Student: The target is large ribosomal subunit protein bL21 from Mycoplasma: MIAYFCLAGKQYMAKVGDVLENCPHIKGEVGEKVISNEVMGIDTSLACDMNTPYLVGATVELRIVKQGKAKKLRVVKFISQKRHKRWKGHRTMYTNLEVLGIHWSK

The starting binder is a nanobody: QVQLQESGGGLVQAGGSLRLSCAASGTTDNIVIMGWYRQAPGKERELVASILSEGRAGYADSVKGRFTISRDNAKNTVYLQMNSLKPEDTAVYYCAVLRLPPGSRHELEDYWGQGTQVTVSS

A model of the two together, with the target as the first chain:
């Protein structure tokens, strides 16, 4: 059973037991559950209710299994002045999620 | 990158028919879902029909029995045959695709056309 769903502004296809790596950061502790109710399809069923792009009554249940930071990125601006505007040592945070369940109570 | 080009929209009398086409070009490997959405003025965009690569299709209740989606995988083209058109079907119709890019196991990319106007006069 495969679900096609949205989570945190991205679209996925996954089945129960899959681990989604490097997702956009979602607040929460490792072990906390996350619910998507933006399910576009389950298996080969793509029928949706009228006036919505998502299956009504469908959810994907996930669990946070890791919170991490990506490798450090450095952004260098070339400025002829001795004063630099900034060095950006930002590390993008990410979340790994395990798919726990795919539910549809149509 | 996927580029989508819709065609086939226009003005038609109630009870008439139109056929929309949408050709995908560019990096078209692993297109999983192709579909048609529509948006009438002042309304939210809604799914009309979608189709998987193996040909299984889904329809909104408002168009079931009147509209048929099909795809030609060799041409990366999706069609929407619209029969028994009603004034309520008046909208901008958008083609959309979801693709699983190489190296991705789960993350899909979505691509949208610019839309084609369908106007159904009473």
């Amino acid at each position: 059973m495969i679900a096609y769903f949205c989570l945190a502004g991205k679209q996925y296809m996954a089945k129960v037991g899959d681990v989604l790596e490097n997702c956009p950061h979602i607040k929460g502790e490792v072990g906390e559950k996350v619910i998507s109710n933006e399910v576009m399809g389950i298996d080969t069923s793509l029928a949706c209710d009228m006036n919505t792009p998502y299956l009504v009554g469908a959810t994907v249940e996930l669990r946070i299994v890791k919170q991490g930071k990506a490798k450090k990125l450095r952004v260098v601006k070339f400025i002829s002045q001795k004063r630099h505007k900034r060095w950006k040592g930002h590390r993008t945070m990410y979340t790994n999620l395990e798919v726990l369940g795919i539910h549809w109570s149509k | 990158q996927v580029q989508l080009q819709e065609s086939g929209g226009g003005l038609v009398q109630a009870g008439g028919s139109l056929r929309l086409s949408c050709a995908a070009s560019g990096t078209t490997d692993n297109i999983v879902i192709m579909g048609w959405y529509r948006q009438a003025p002042g309304k939210e965009r809604e799914l009309v029909a979608s189709i998987l690569s193996e040909g299984r299709a889904g329809y909104a209740d408002s168009v079931k029995g009147r509209f048929t989606i099909s795809r030609d995988n060799a041409k990366n083209t999706v069609y929407l045959q619209m029969n028994s058109l009603k004034p309520e079907d008046t909208a901008v119709y958008y083609c959309a695709v979801l693709r699983l890019p190489p190296g991705s196991r789960h993350e899909l990319e979505d691509y949208w056309g610019q839309g084609t106007q369908v106007t159904v006069s009473s």

How does it sit?

Tutor: Its CDR3 loop runs along a target strand, with backbone hydrogen bonds from H106 to target M13 and from L108 to target Q11. Between them, E107 forms a salt bridge with target K10. CDR1 and CDR2 lie against target Y4, T44 and L46.

Every structure and outcome here comes from prediction, with nothing measured at the bench. Numbering is sequential along each chain, and residues are the binder's unless I call them the target's.

Student: What does L98D+L108I do? L98 rests on target M40, and L108 on target Q11, Y12 and M13.

Tutor: It is predicted to weaken binding, and no reliable pose emerges. Aspartate probably suits a greasy methionine poorly, though either mutation could be responsible.

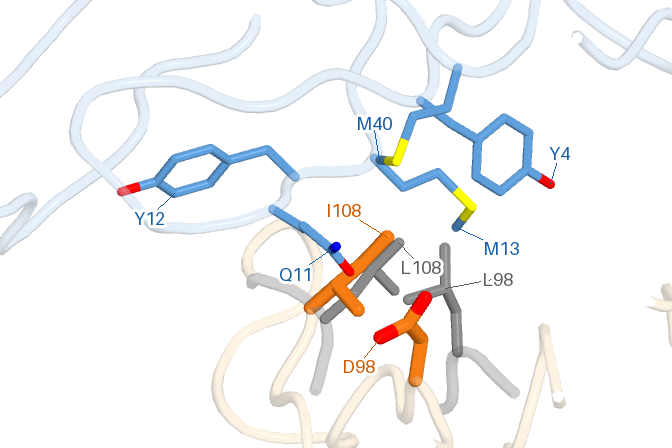
L98D+L108I near target Y4, Q11, Y12, M13 and M40, with old side chains gray, new ones orange and target residues blue. Throughout, dashed lines are the polar contacts of just the one model drawn; the description keeps to bonds found in a majority of the models.

Student: And L52Y+E107D? L52 touches target Y4, while E107 meets target K10 and Y12.

Tutor: Predicted binding is reduced, and the placement becomes uncertain. The shorter acid may struggle to reach the lysine, or tyrosine may crowd its neighbors.

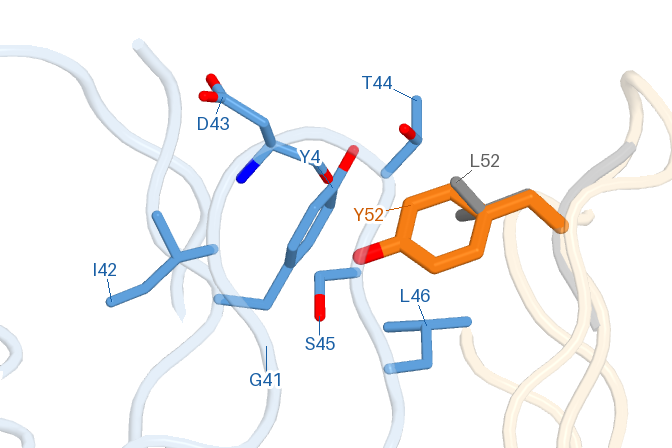
L52Y overlaid on the earlier pose, near target Y4, T44 and L46.

Student: What about G58P+E107P? G58 has no steady contact, and E107 has that salt bridge.

Tutor: The pair is computed to be unfavorable, with no clear pose. Proline removes the charge at 107 and restricts the backbone at both sites, and either effect could matter.

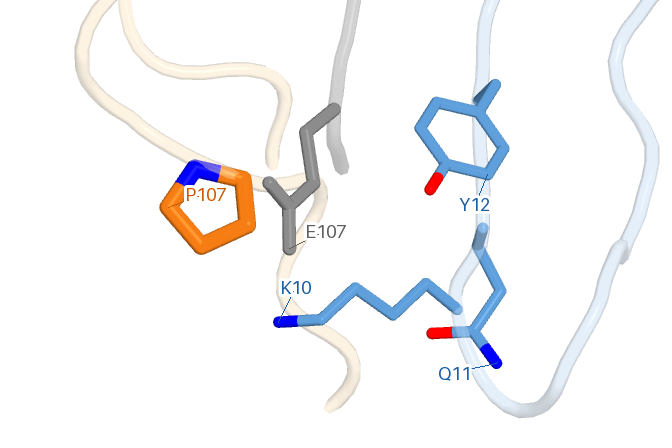
E107P overlaid on the earlier pose, near target K10, Q11 and Y12.

Student: R56N+G58Y changes that glycine and an arginine lying against target T44. What happens?

Tutor: Predicted binding is essentially unchanged, so the start remains the working design. The binder shifts, and N56 has no steady partner. Y58 contacts target G41 and L55 and hydrogen-bonds to the backbone of target I42. The gains and losses may cancel.

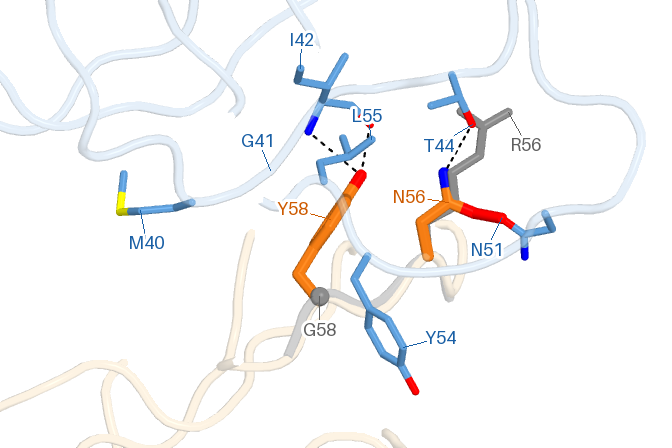
R56N+G58Y near target G41, I42, T44 and L55, with the old binder overlaid on the new pose.

Student: How about G58A+L100Y, where L100 sits against target M13?

Tutor: This design is predicted to weaken binding and lacks a dependable pose. A rigid ring may fit the methionine less well than leucine does, but the alanine's effect cannot be separated out.

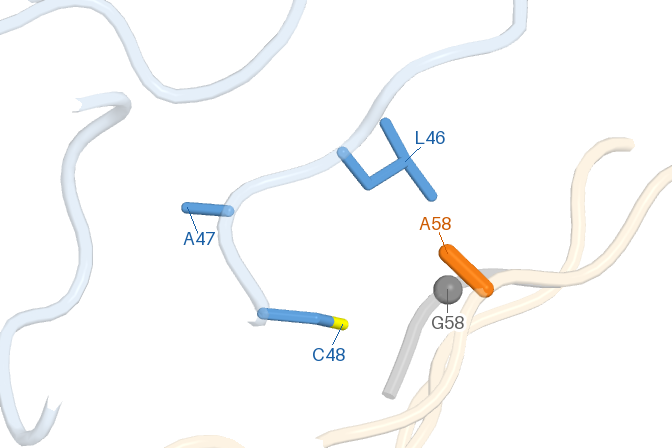
G58A near target L46, A47 and C48.

Student: And G58W+E107S, at the same glycine and the partner of target K10?

Tutor: Predicted binding is reduced, with no settled placement. Serine cannot form a salt bridge, a plausible cost, although tryptophan may contribute too.

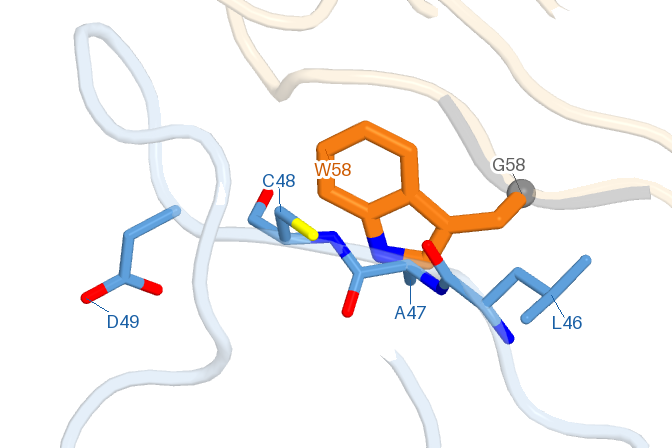
G58W overlaid on the earlier pose, near target L46, A47, C48 and D49.

Student: What of I51E+L108A? I51 has no steady target contact, while L108 lies along the target strand.

Tutor: It is computed to be unfavorable, and the pose is unresolved. Alanine offers little packing surface, and a charge at 51 might disturb the nanobody's own core.

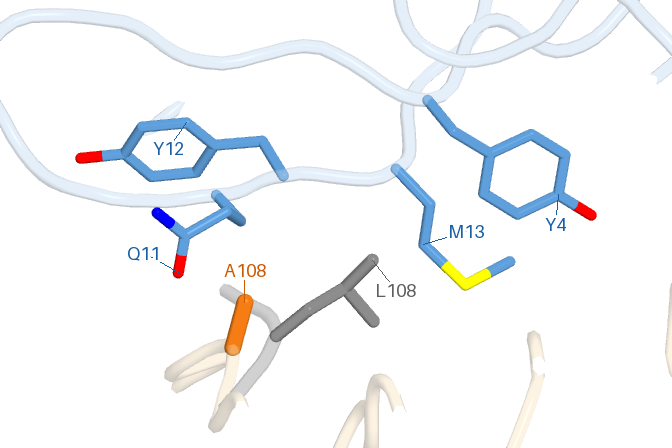
L108A overlaid on the earlier pose, near target Y4, Q11, Y12 and M13.

Student: H106 bonds to the backbone of target M13 and touches target D18 and L20. What does H106R do?

Tutor: It is predicted to weaken binding, leaving no trustworthy pose. Despite the nearby aspartate, histidine's compact shape and hydrogen bonding seem to matter more than added positive charge.

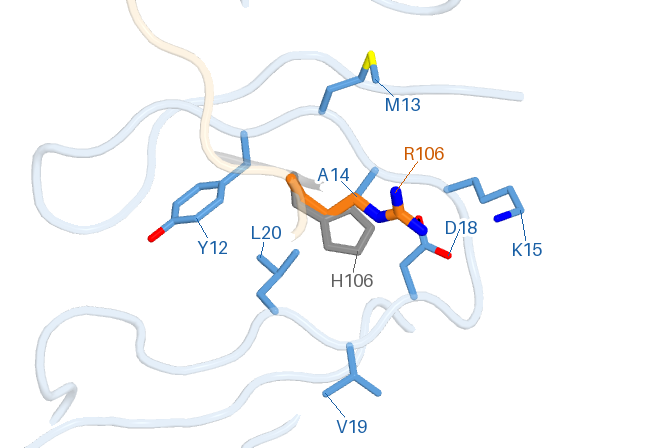
H106R near target M13, D18 and L20.

Student: What about L108S alone, at the leucine against target Q11, Y12 and M13?

Tutor: Predicted binding is reduced, and the binder has no clear position. Serine can make the same backbone bond, so the likely cost is lost nonpolar packing.

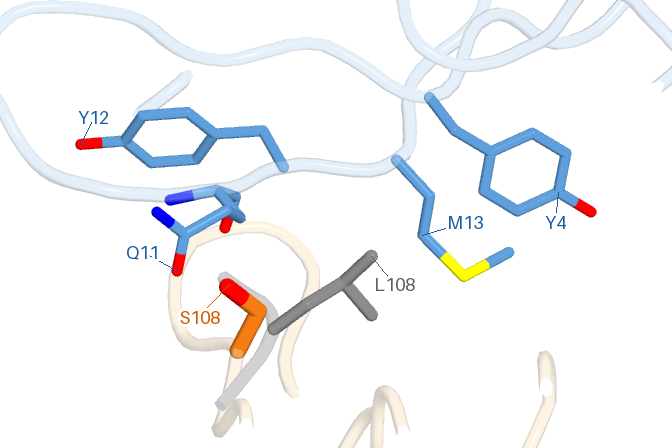
L108S overlaid on the earlier pose, near target Y4, Q11, Y12 and M13.

Student: And E109Y, at a CDR3 residue with no steady target contact?

Tutor: Predicted binding is improved, and this becomes the working design. Y109 has no steady contact either. The pose shifts, bringing D61 near the like-charged target D49, so the contacts do not explain the gain.

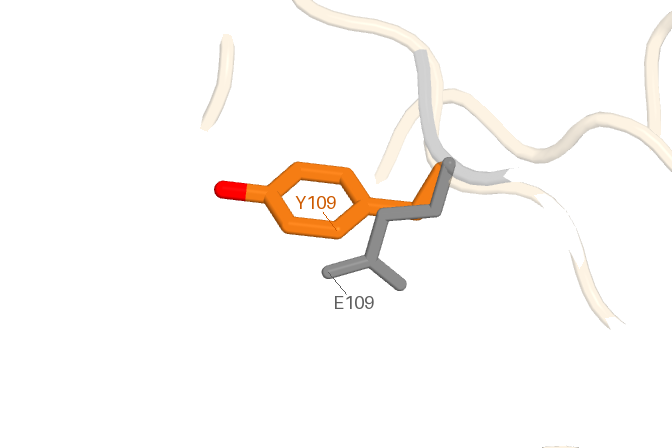
E109Y, with no target residue close enough to be drawn.

Student: How does L98V+L108F fare? Those leucines meet target M40 and the target strand, respectively.

Tutor: It is predicted to weaken binding greatly, and no reliable pose remains. Both replacements are nonpolar, which points to shape: valine may fall short, or phenylalanine may be too bulky.

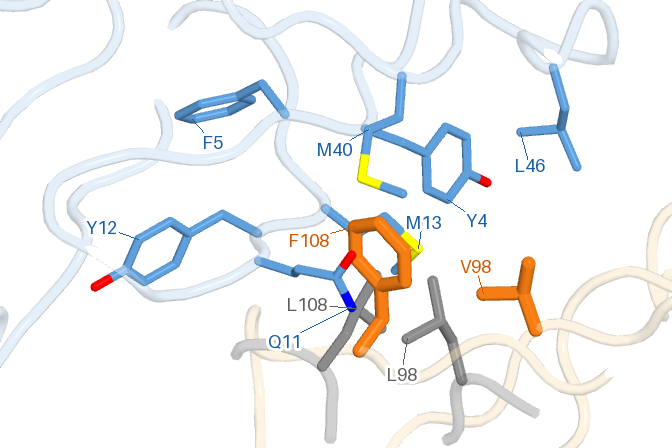
L98V+L108F near target Y4, Q11, Y12, M13 and M40.

Student: What about R56E+Y59A? R56 contacts target T44, and Y59 only grazes target C48.

Tutor: The pair is computed to be favorable and joins E109Y in the working design. E56 still rests on target T44 and A59 still grazes target C48. The contacts offer no explanation, and neither mutation can take sole credit.

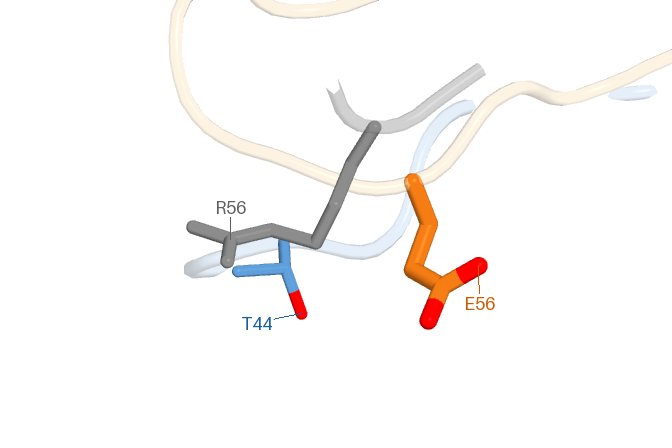
R56E beside target T44.

Student: And L108V, again at the leucine along target Q11, Y12 and M13?

Tutor: Predicted binding is reduced. V108 keeps those contacts and adds a hydrogen bond from its backbone to target Q11, but the binder moves. Framework Y37 reaches target C48 and M50 and bonds to the backbone of target A47. Meanwhile V32 and L52 leave target Y4, and L52 leaves target L46. Those losses may outweigh the gains in this design.

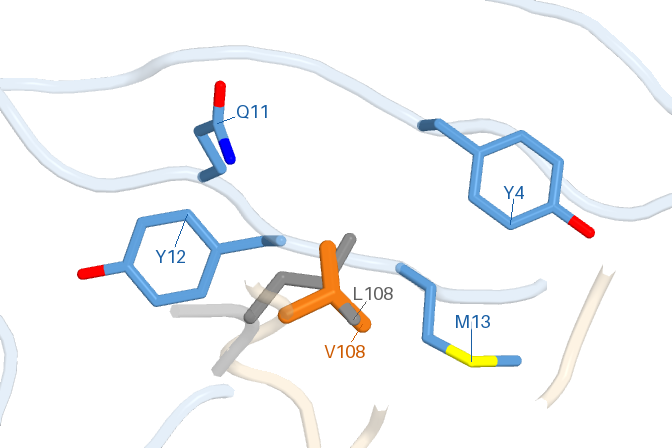
L108V near target Y4, Q11, Y12 and M13.

Student: What does E56D+L100I do? In the working design, E56 lies on target T44 and L100 just brushes target M13.

Tutor: It is computed to be strongly unfavorable. D56 adds a hydrogen bond to target T44 and I100 settles against target M13, but L98 loses target M40. That nonpolar contact may be worth more than the additions, though it hardly explains so large a drop.

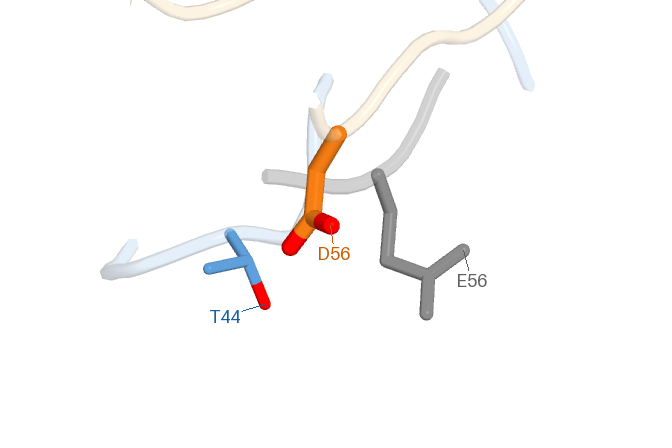
E56D beside target T44.

Student: How about I33L, where isoleucine touches target Y4 and L46?

Tutor: It is predicted to weaken binding. L33 holds no steady contact, and L52 also loses target Y4. The two side chains are the same size, so isoleucine's branching near the backbone probably fits this patch better.

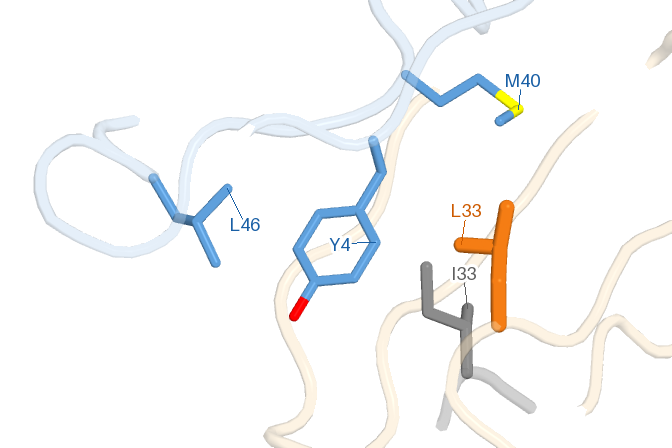
I33L near target Y4, M40 and L46.

Student: And S50T+L108K? S50 lightly touches target L46 and A47, and L108 still lines the target strand.

Tutor: Predicted binding is sharply reduced, with no dependable pose. Burying lysine's charge where leucine packs would probably be costly, though threonine may share the blame.

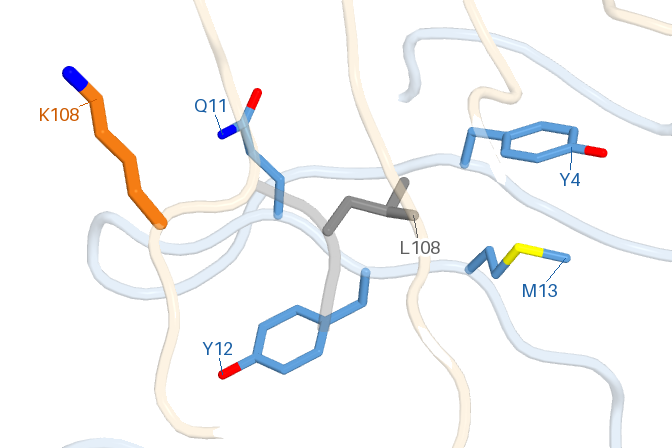
L108K overlaid on the earlier pose, near target Y4, Q11, Y12 and M13.

Student: What happens with E107K, at the glutamate against target K10 and Y12?

Tutor: It is predicted to weaken binding substantially, and the placement becomes uncertain. Attraction to target K10 likely turns into repulsion. This single mutation supports a role for glutamate that the earlier pairs only suggest.

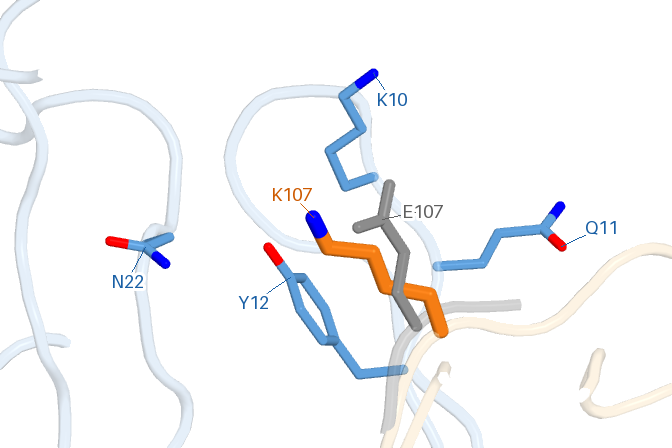
E107K near target K10, Q11, Y12 and N22.

Student: What about P101A+L108V? P101 has no steady contact, and L108 meets target Q11, Y12 and M13.

Tutor: The pair is predicted to strengthen binding and enters the working design. A101 has no steady contact, while V108 keeps the strand contacts and adds its backbone bond to target Q11. The pose shifts: Y37 meets target L46 and C48 and bonds to the backbone of target A47, as V32 and L52 lose the same contacts as with L108V alone.

Since L108V alone is computed to be unfavorable in the same background, P101A makes the difference here. The similar contacts do not show why. Perhaps removing proline lets the loop accommodate the shift, but P101A alone is untested.

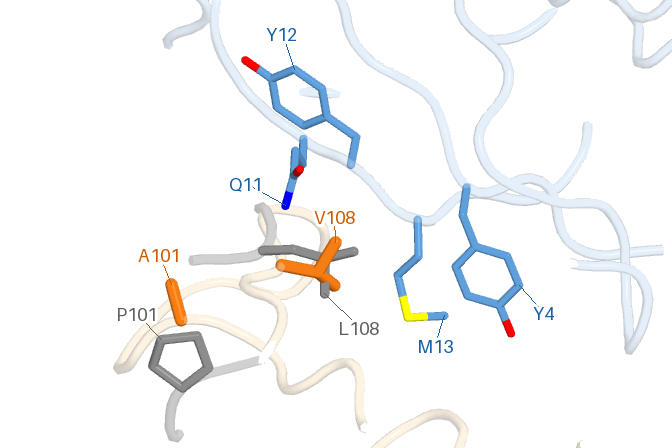
P101A+L108V near target Y4, Q11, Y12 and M13.

Student: Which design is best overall?

Tutor: The one carrying R56E+Y59A+P101A+L108V+E109Y. Its predicted binding is greatly improved over the start, with moderate confidence in the modelled interface.

Its sequence is: QVQLQESGGGLVQAGGSLRLSCAASGTTDNIVIMGWYRQAPGKERELVASILSEGEAGAADSVKGRFTISRDNAKNTVYLQMNSLKPEDTAVYYCAVLRLAPGSRHEVYDYWGQGTQVTVSS

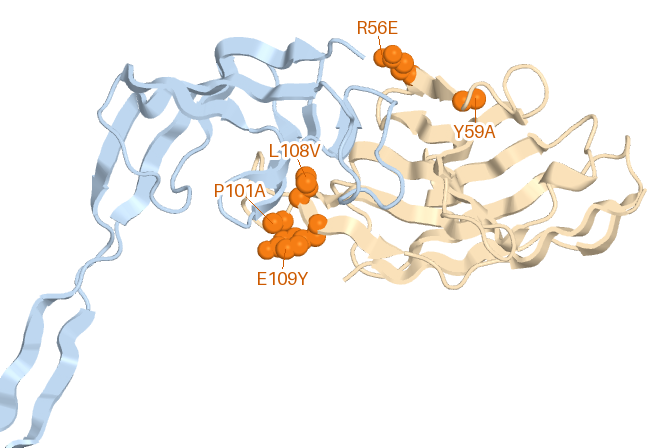
The whole final complex, with the target pale blue, the binder pale orange and side chains that differ from the start as orange spheres.

Student: So what does this target want from a binder?

Tutor: The predictions favor a CDR3 that pairs its backbone with target Q11 and M13. They prefer histidine at 106, glutamate at 107 facing target K10, and a medium-sized aliphatic residue at 108: leucine, or valine when accompanied by A101.

Around that strand they favor nonpolar packing, with I33 on target Y4 and L46, L98 on target Y4, M40 and M50, and V32 and L100 on target M13. In the final pose the framework also holds a target loop. Y37, L47 and W112 lie against it, and R45 forms a salt bridge with target D49, though no mutation tests these residues. E109Y and R56E+Y59A are favored without a clear structural reason.

The predictions argue against arginine at 106, lysine at 107, serine at 108 and leucine at 33. Paired mutations also cast doubt on other replacements at 107, on a charge or a large ring at 108, and on shortening L98.